The target was Cupin 2 conserved barrel domain-containing protein.

Target sequence: MAKMKYSKYFLHELPEEQRKKGFGRMPSMVAYTDNDIIEGSKYFSVMLMGEEATKGPGHGPHIHQDPELLVALGTDPSNPRDLGADMEMCMGPEMESHIITESTMIWVPAKFVHAPFRILKVRRPFLFIQCQYAPKLTETALKKLVSEELRDKMIFINADGKQKE

Starting minibinder sequence: MLREALEVLRRYGLLTPETEAALREVNREARKLKTEDELEDFEVAMGYFHAPFMELAEANGISEGEASRAFDEAMRGYQERVNRVFP

Here is the predicted structure of the unmutated complex.
């Protein structure tokens, strides 16, 4: 019988590897793709950030090889401009702190140092969206930008961008 | 490595005392490359160079895309050294 010929363009389920991933140590991934999942797509992830996000360690300073667009998006249908949370994003090697309380787009140039990134308070769950202009996530941790004492209190990730064959 | 990088900075109008000092730190760390520990030191120095480089490029009216290409051009020799030490 005929099947839906355009079903290949829809990703209805979270890929298995991503089901236990999220901010800090708590699963929070809602949607995910990269070129290994949908050929031609860029790294794109959506996380739902609840109160649990305030209890985990922050994400430490790092860079990516390609530009990144980050979105913090409020979920209050009567006031979606309100993030419902206090989120901190630091920019540059000097860690210029920005406290975000409204729905906000963040542009991160290729190779630009950013983070620490922390969720300080959550009044209403919000969406955090990451799009890297690359087929797979790249990330290089810069642990030495923070004191040795702080390194144990933060998450550091290294990702080389290698695609599956 | 350093002479070529300085030439690129000069050609783009991005050679100032601040960018030169940061680039010289990158050069110093590149000469120490042996293990992953020195690689991270080098990458930290790169972060301290990249930020003022991009800031100055913007102030001079250079697009982010062109600035990124100029940065990669300036760092070509350093990237080649990293690749030789860490194949």
């Amino acid at each position: 019988m005929a099947k839906m010929k355009y079903s290949k363009y829809f990703l209805h389920e979270l890929p298995e590897e991503q089901r236990k991933k999220g901010f800090g140590r708590m699963p929070s991934m809602v949607a995910y793709t990269d070129n290994d999942i949908i050929e031609g797509s860029k790294y794109f992830s959506v996380m739902l950030m609840g109160e649990e996000a305030t209890k985990g360690p922050g994400h430490g300073p790092h860079i990516h090889q390609d530009p990144e667009l980050l979105v913090a998006l409020g979920t209050d249908p009567s006031n979606p401009r309100d993030l419902g949370a206090d989120m901190e994003m630091c920019m540059g090697p000097e860690m210029e702190s920005h406290i975000i309380t409204e729905s906000t787009m963040i542009w991160v140039p290729a190779k630009f140092v950013h983070a620490p990134f922390r969720i300080l308070k959550v009044r209403r769950p919000f969406l955090f969206i990451q799009c890297q202009y690359a087929p797979k996530l790249t990330e290089t941790a810069l642990k030495k930008l923070v004191s040795e004492e702080l390194r144990d209190k933060m998450i550091f990730i290294n990702a080389d961008g290698k695609q599956k064959e | 490595m350093l002479r070529e990088a300085l030439e690129v900075l000069r050609r783009y109008g991005l050679l100032t005392p601040e960018t030169e000092a940061a680039l010289r730190e990158v050069n110093r760390e590149a000469r120490k490359l042996k293990t992953e520990d020195e690689l991270e030191d080098f990458e930290v120095a790169m972060g301290y160079f990249h930020a003022p480089f991009m800031e100055l490029a913007e102030a001079n009216g250079i697009s982010e895309g062109e600035a990124s290409r100029a940065f990669d051009e300036a760092m070509r020799g350093y990237q080649e050294r990293v690749n030789r030490v860490f194949p």

All structures and outcomes here were computed, not measured in the laboratory.

The first candidate swapped E to F at binder position 64, and its predicted binding trailed far behind that of the starting design. E64, on helix 4, had hydrogen-bonded to target W107 and rested against both W107 and P109. The variant could not be placed reliably on the target, perhaps because phenylalanine cannot supply that hydrogen bond.

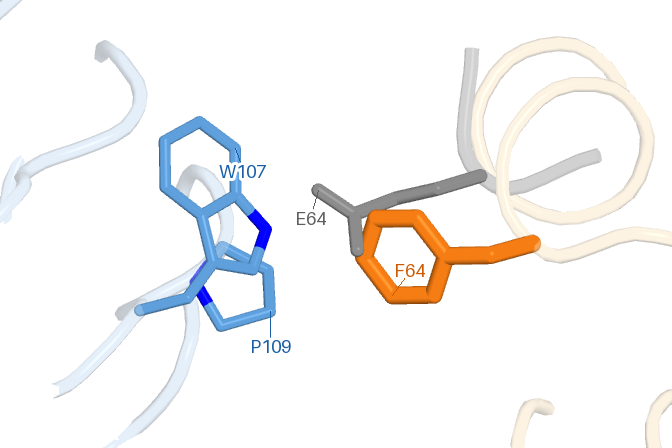
E to F at position 64, with the old side chain in gray, the new one in orange and target W107 and P109 in blue. Each close-up shows one of several predicted models, with close polar atoms joined by dashes; only those that persist from model to model count as bonds in the text.

Per the model, G to F at position 47 probably lowered affinity sharply. This helix 3 glycine had only grazed target P93 and V113. No dependable complex emerged, suggesting that there was too little room for an aromatic ring.

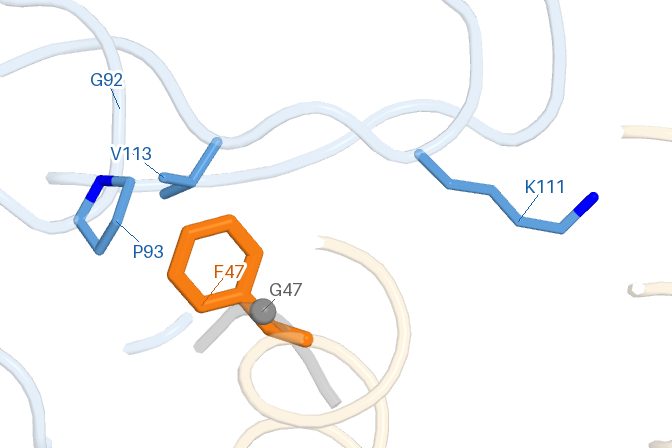
G to F at position 47, beside target G92, P93, K111 and V113.

For D to Q at position 72, predicted binding was much lower. D72, on helix 4, had formed a salt bridge with target K111. Glutamine is polar but neutral, so the missing charge may explain why the binder found no convincing position.

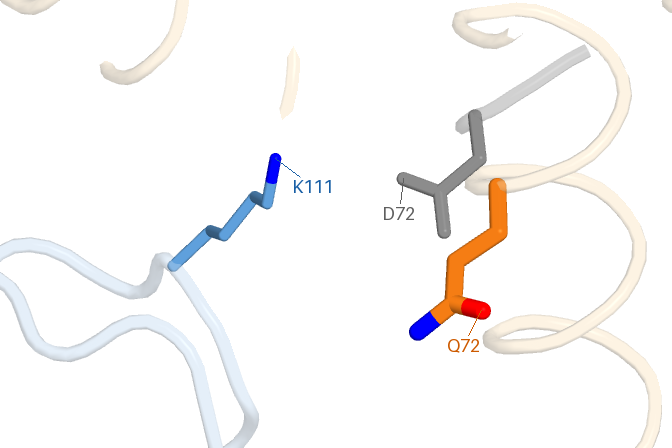
D to Q at position 72, with target K111.

With E to T at position 40 and E to Q at position 64 swapped in, the binder ended up far weaker in the prediction. E40, on helix 3, had lain against target L142, K143 and K144, hydrogen-bonding to the backbone of both lysines. Threonine may have been too short to do likewise, while glutamine may have altered the bond to target W107. The complex was uncertain, and either swap could have been responsible.

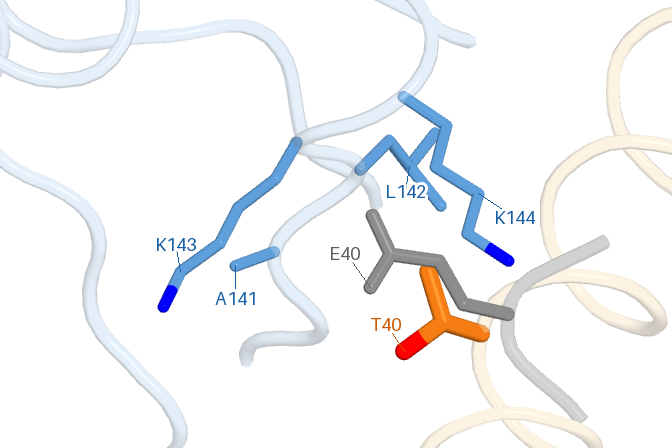
E to T at position 40, with target A141, L142, K143 and K144.

Following E to L at position 40 and F to Y at position 71, the binder was expected to bind less tightly. Leucine's side chain cannot make E40's hydrogen bonds, and tyrosine added a hydroxyl to a helix 4 ring that had leaned on target K111. No trustworthy structure showed which mattered.

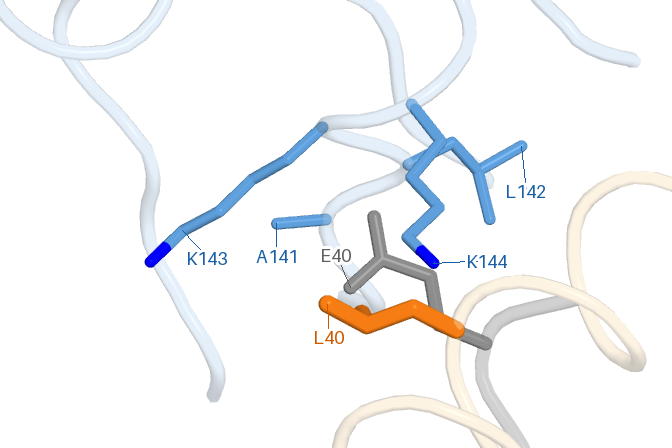
E to L at position 40, beside target A141 through K144.

Modelled binding by the candidate with E to S at position 40 and A to F at position 51 fell well short of the running best, still the starting design. Serine probably lacked glutamate's reach, and phenylalanine may have crowded target P93, where the small A51 had fitted. The binder's placement remained unresolved.

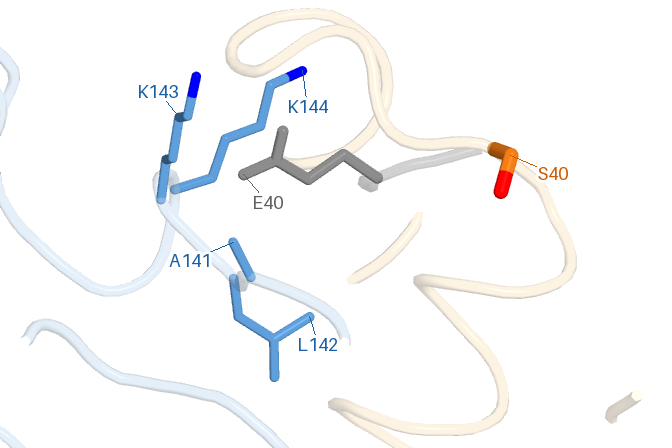
E to S at position 40, laid onto the earlier design's pose, with target A141 through K144.

According to the model, E to D at position 43 with H to F at position 50 probably reduced affinity. On helix 3, E43 had merely brushed target T140 and L142, whereas H50 had hydrogen-bonded to the backbone of target A110 and nestled against K111 and F112. Losing histidine's polar nitrogens was a plausible cause, though that swap was not tested alone and no reliable complex emerged.

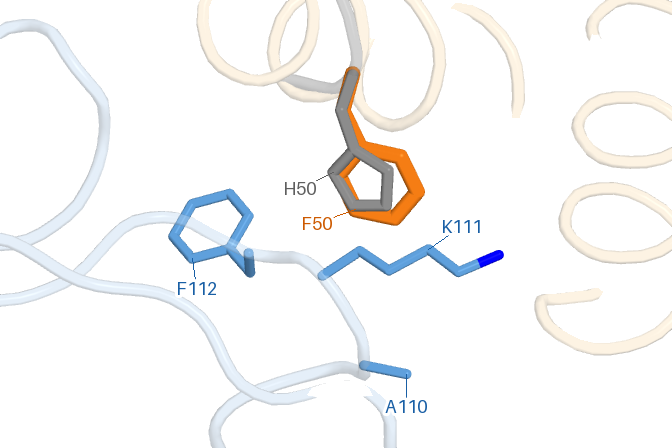
H to F at position 50, with target A110, K111 and F112.

For E to Q at position 29 with G to A at position 47, predicted binding was much higher. Position 29, on helix 2, had no lasting target contact before or after, while A47 now sat against target V113. A methyl group apparently fitted where phenylalanine had not, and alanine also favors a helix more than glycine does. Although their contributions could not be separated, both swaps were carried forward in the new running best.

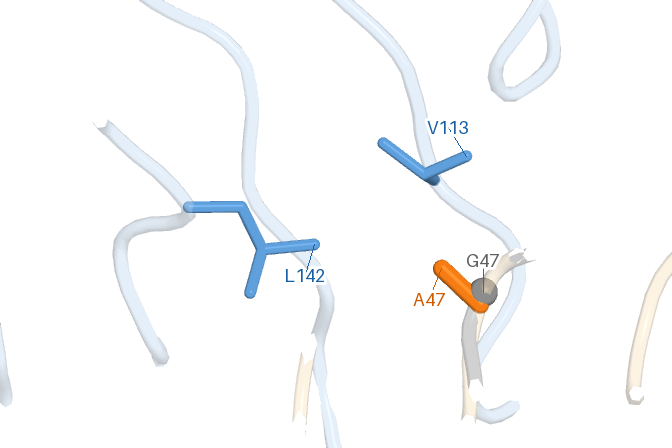
G to A at position 47, with target V113 and L142.

Swapping S to D at position 68 left the design a stronger predicted binder. The helix 4 serine had made no consistent target contact, but aspartate formed a salt bridge with target K111, joining binder D72 and F71 around that lysine. The added charge pairing probably helped, and binder V44 also gained contact with target K144. This candidate became the running best.

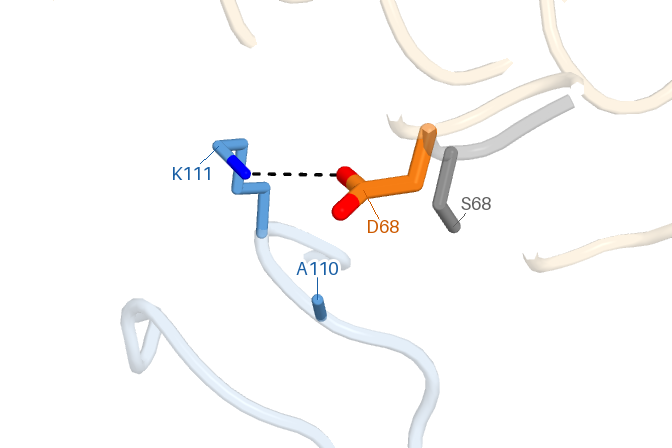
S to D at position 68, with target A110 and K111.

After F to I at position 71, the binder was expected to hold the target less tightly. Isoleucine lost the ring's contact with target K111, suggesting that a broad, flat surface better suited the lysine's hydrocarbon stem. Elsewhere, binder E40 gained contact with target L142, while binder V44 lost target K144.

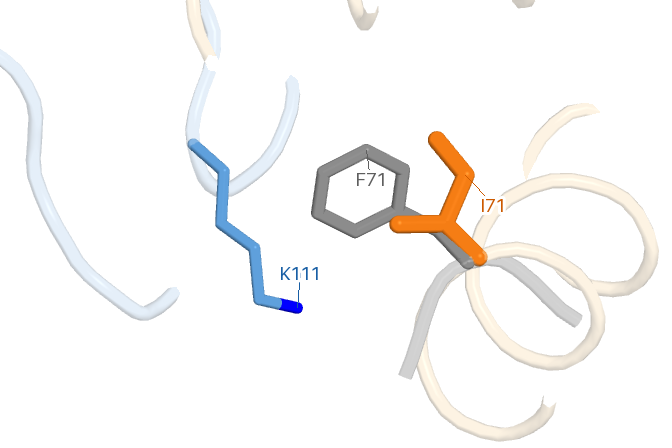
F to I at position 71, with target K111.

Computed binding by the candidate with E to P at position 64 lagged far behind the running best. Proline kept neither target W107 nor P109, and the contacts from binder D68 to target K111 and binder V44 to target K144 also disappeared. Because proline lacks a backbone amide hydrogen, it may have disturbed helix 4 as well as removing glutamate's hydrogen bond.

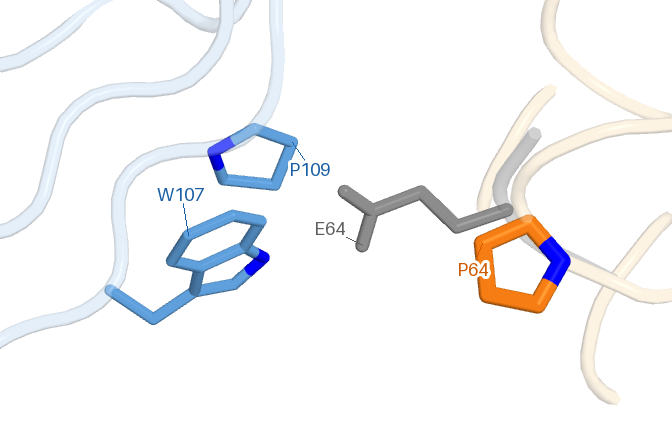
E to P at position 64, with target W107 and P109.

Per the model, E to V at position 40 with F to L at position 71 probably cut affinity greatly. In the running best, E40 simply rested against target K144, as valine did too. L71 scarcely reached target K111, while binder E43 gained contact with target T140. Losing the ring echoed the isoleucine result, but the contacts did not fully explain so large a drop.

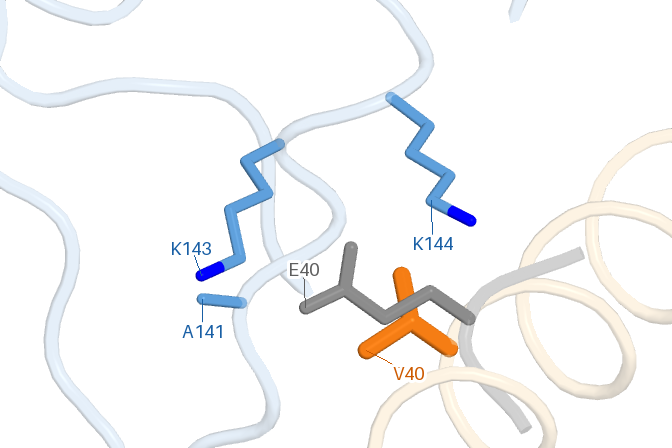
E to V at position 40, with target A141, K143 and K144.

For D to E at position 68 with D to P at position 72, predicted binding was far lower. Both aspartates had formed salt bridges with target K111, and the variant had no well-defined placement. Glutamate kept the charge on a longer arm, whereas proline removed a charge and may have bent helix 4.

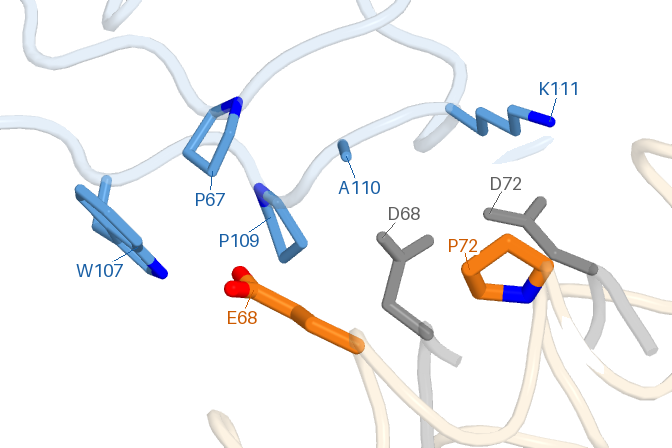
D to E at position 68 and D to P at position 72, with target P67, W107, P109, A110 and K111.

With E to L at position 43 and E to R at position 55 swapped in, the binder came out stronger in the model. L43 settled against target L142, a hydrophobic partner that glutamate had only skimmed. Farther along helix 3, E55 had lacked a stable target partner, but R55 formed a salt bridge with target E94. Either or both could have helped, and both entered the running best.

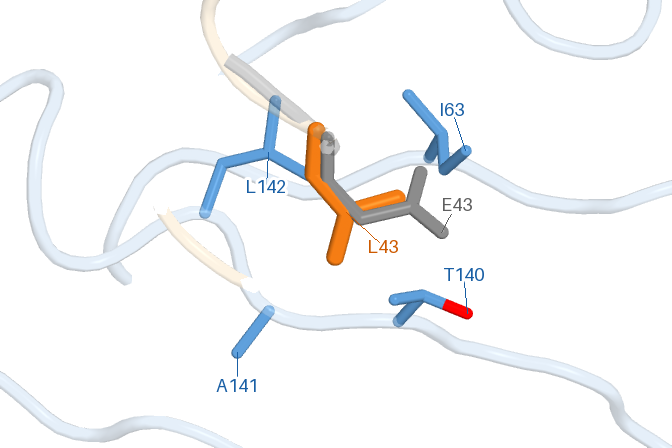
E to L at position 43, with target I63, T140, A141 and L142.

Following D to Y at position 41, the binder was expected to bind far less tightly. D41, on helix 3, had lain against target K144 and paired with its charge. Bulky, neutral tyrosine could not keep that salt bridge, which may be why no credible complex was found.

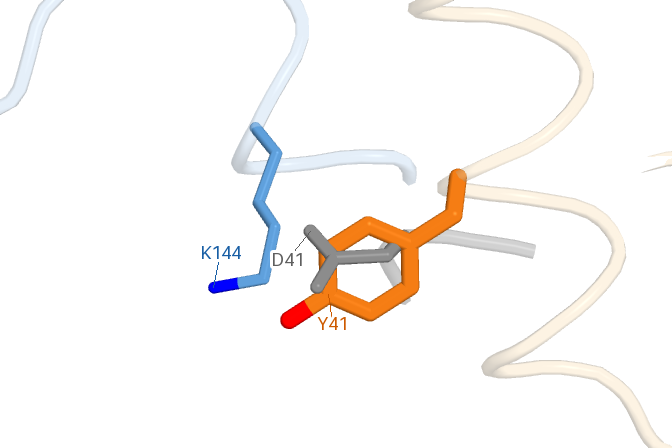
D to Y at position 41, with target K144.

The overall best design carried Q29, L43, A47, R55 and D68. It had a confidently modelled interface and was predicted to bind far better than the start.

Final sequence: MLREALEVLRRYGLLTPETEAALREVNRQARKLKTEDELEDFLVAMAYFHAPFMRLAEANGISEGEADRAFDEAMRGYQERVNRVFP

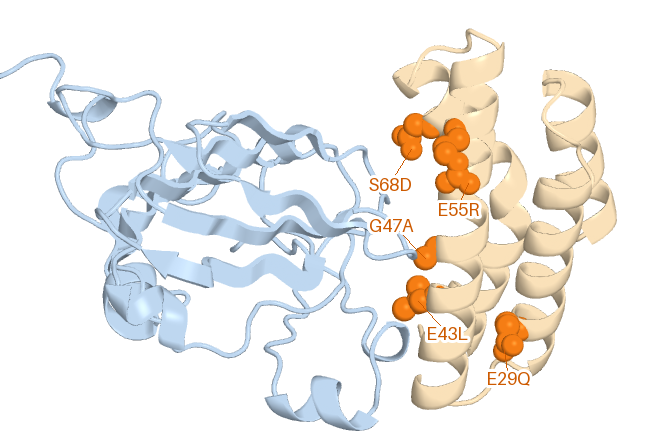
The whole final complex, with the target in pale blue, the binder in pale orange and side chains that differ from the start as orange spheres.

The predictions favored a binder that met the target's lysines with both negative charge and close packing. On helix 3, D37 and D41 paired with target K144, supported by E40 and V44. On helix 4, D68 and D72 paired with target K111 beside the aromatic F71. Hydrogen-bonding side chains appeared to suit binder positions 50 and 64, where histidine met the backbone of target A110 and glutamate met target W107.

Along helix 3, the favored design matched hydrophobic side chains to the available room: small A47 and A51 against target V113 and P93, L43 against target L142, and Y48 against target P93 and L145. A positive R55 complemented target E94. The predictions argued against a bulky ring at binder position 47, removing the acids at 41, 64 or 72, and replacing the ring at 71 with a branched aliphatic side chain. They also disfavored replacing E40 or H50 and enlarging A51, though those swaps were only tested alongside others.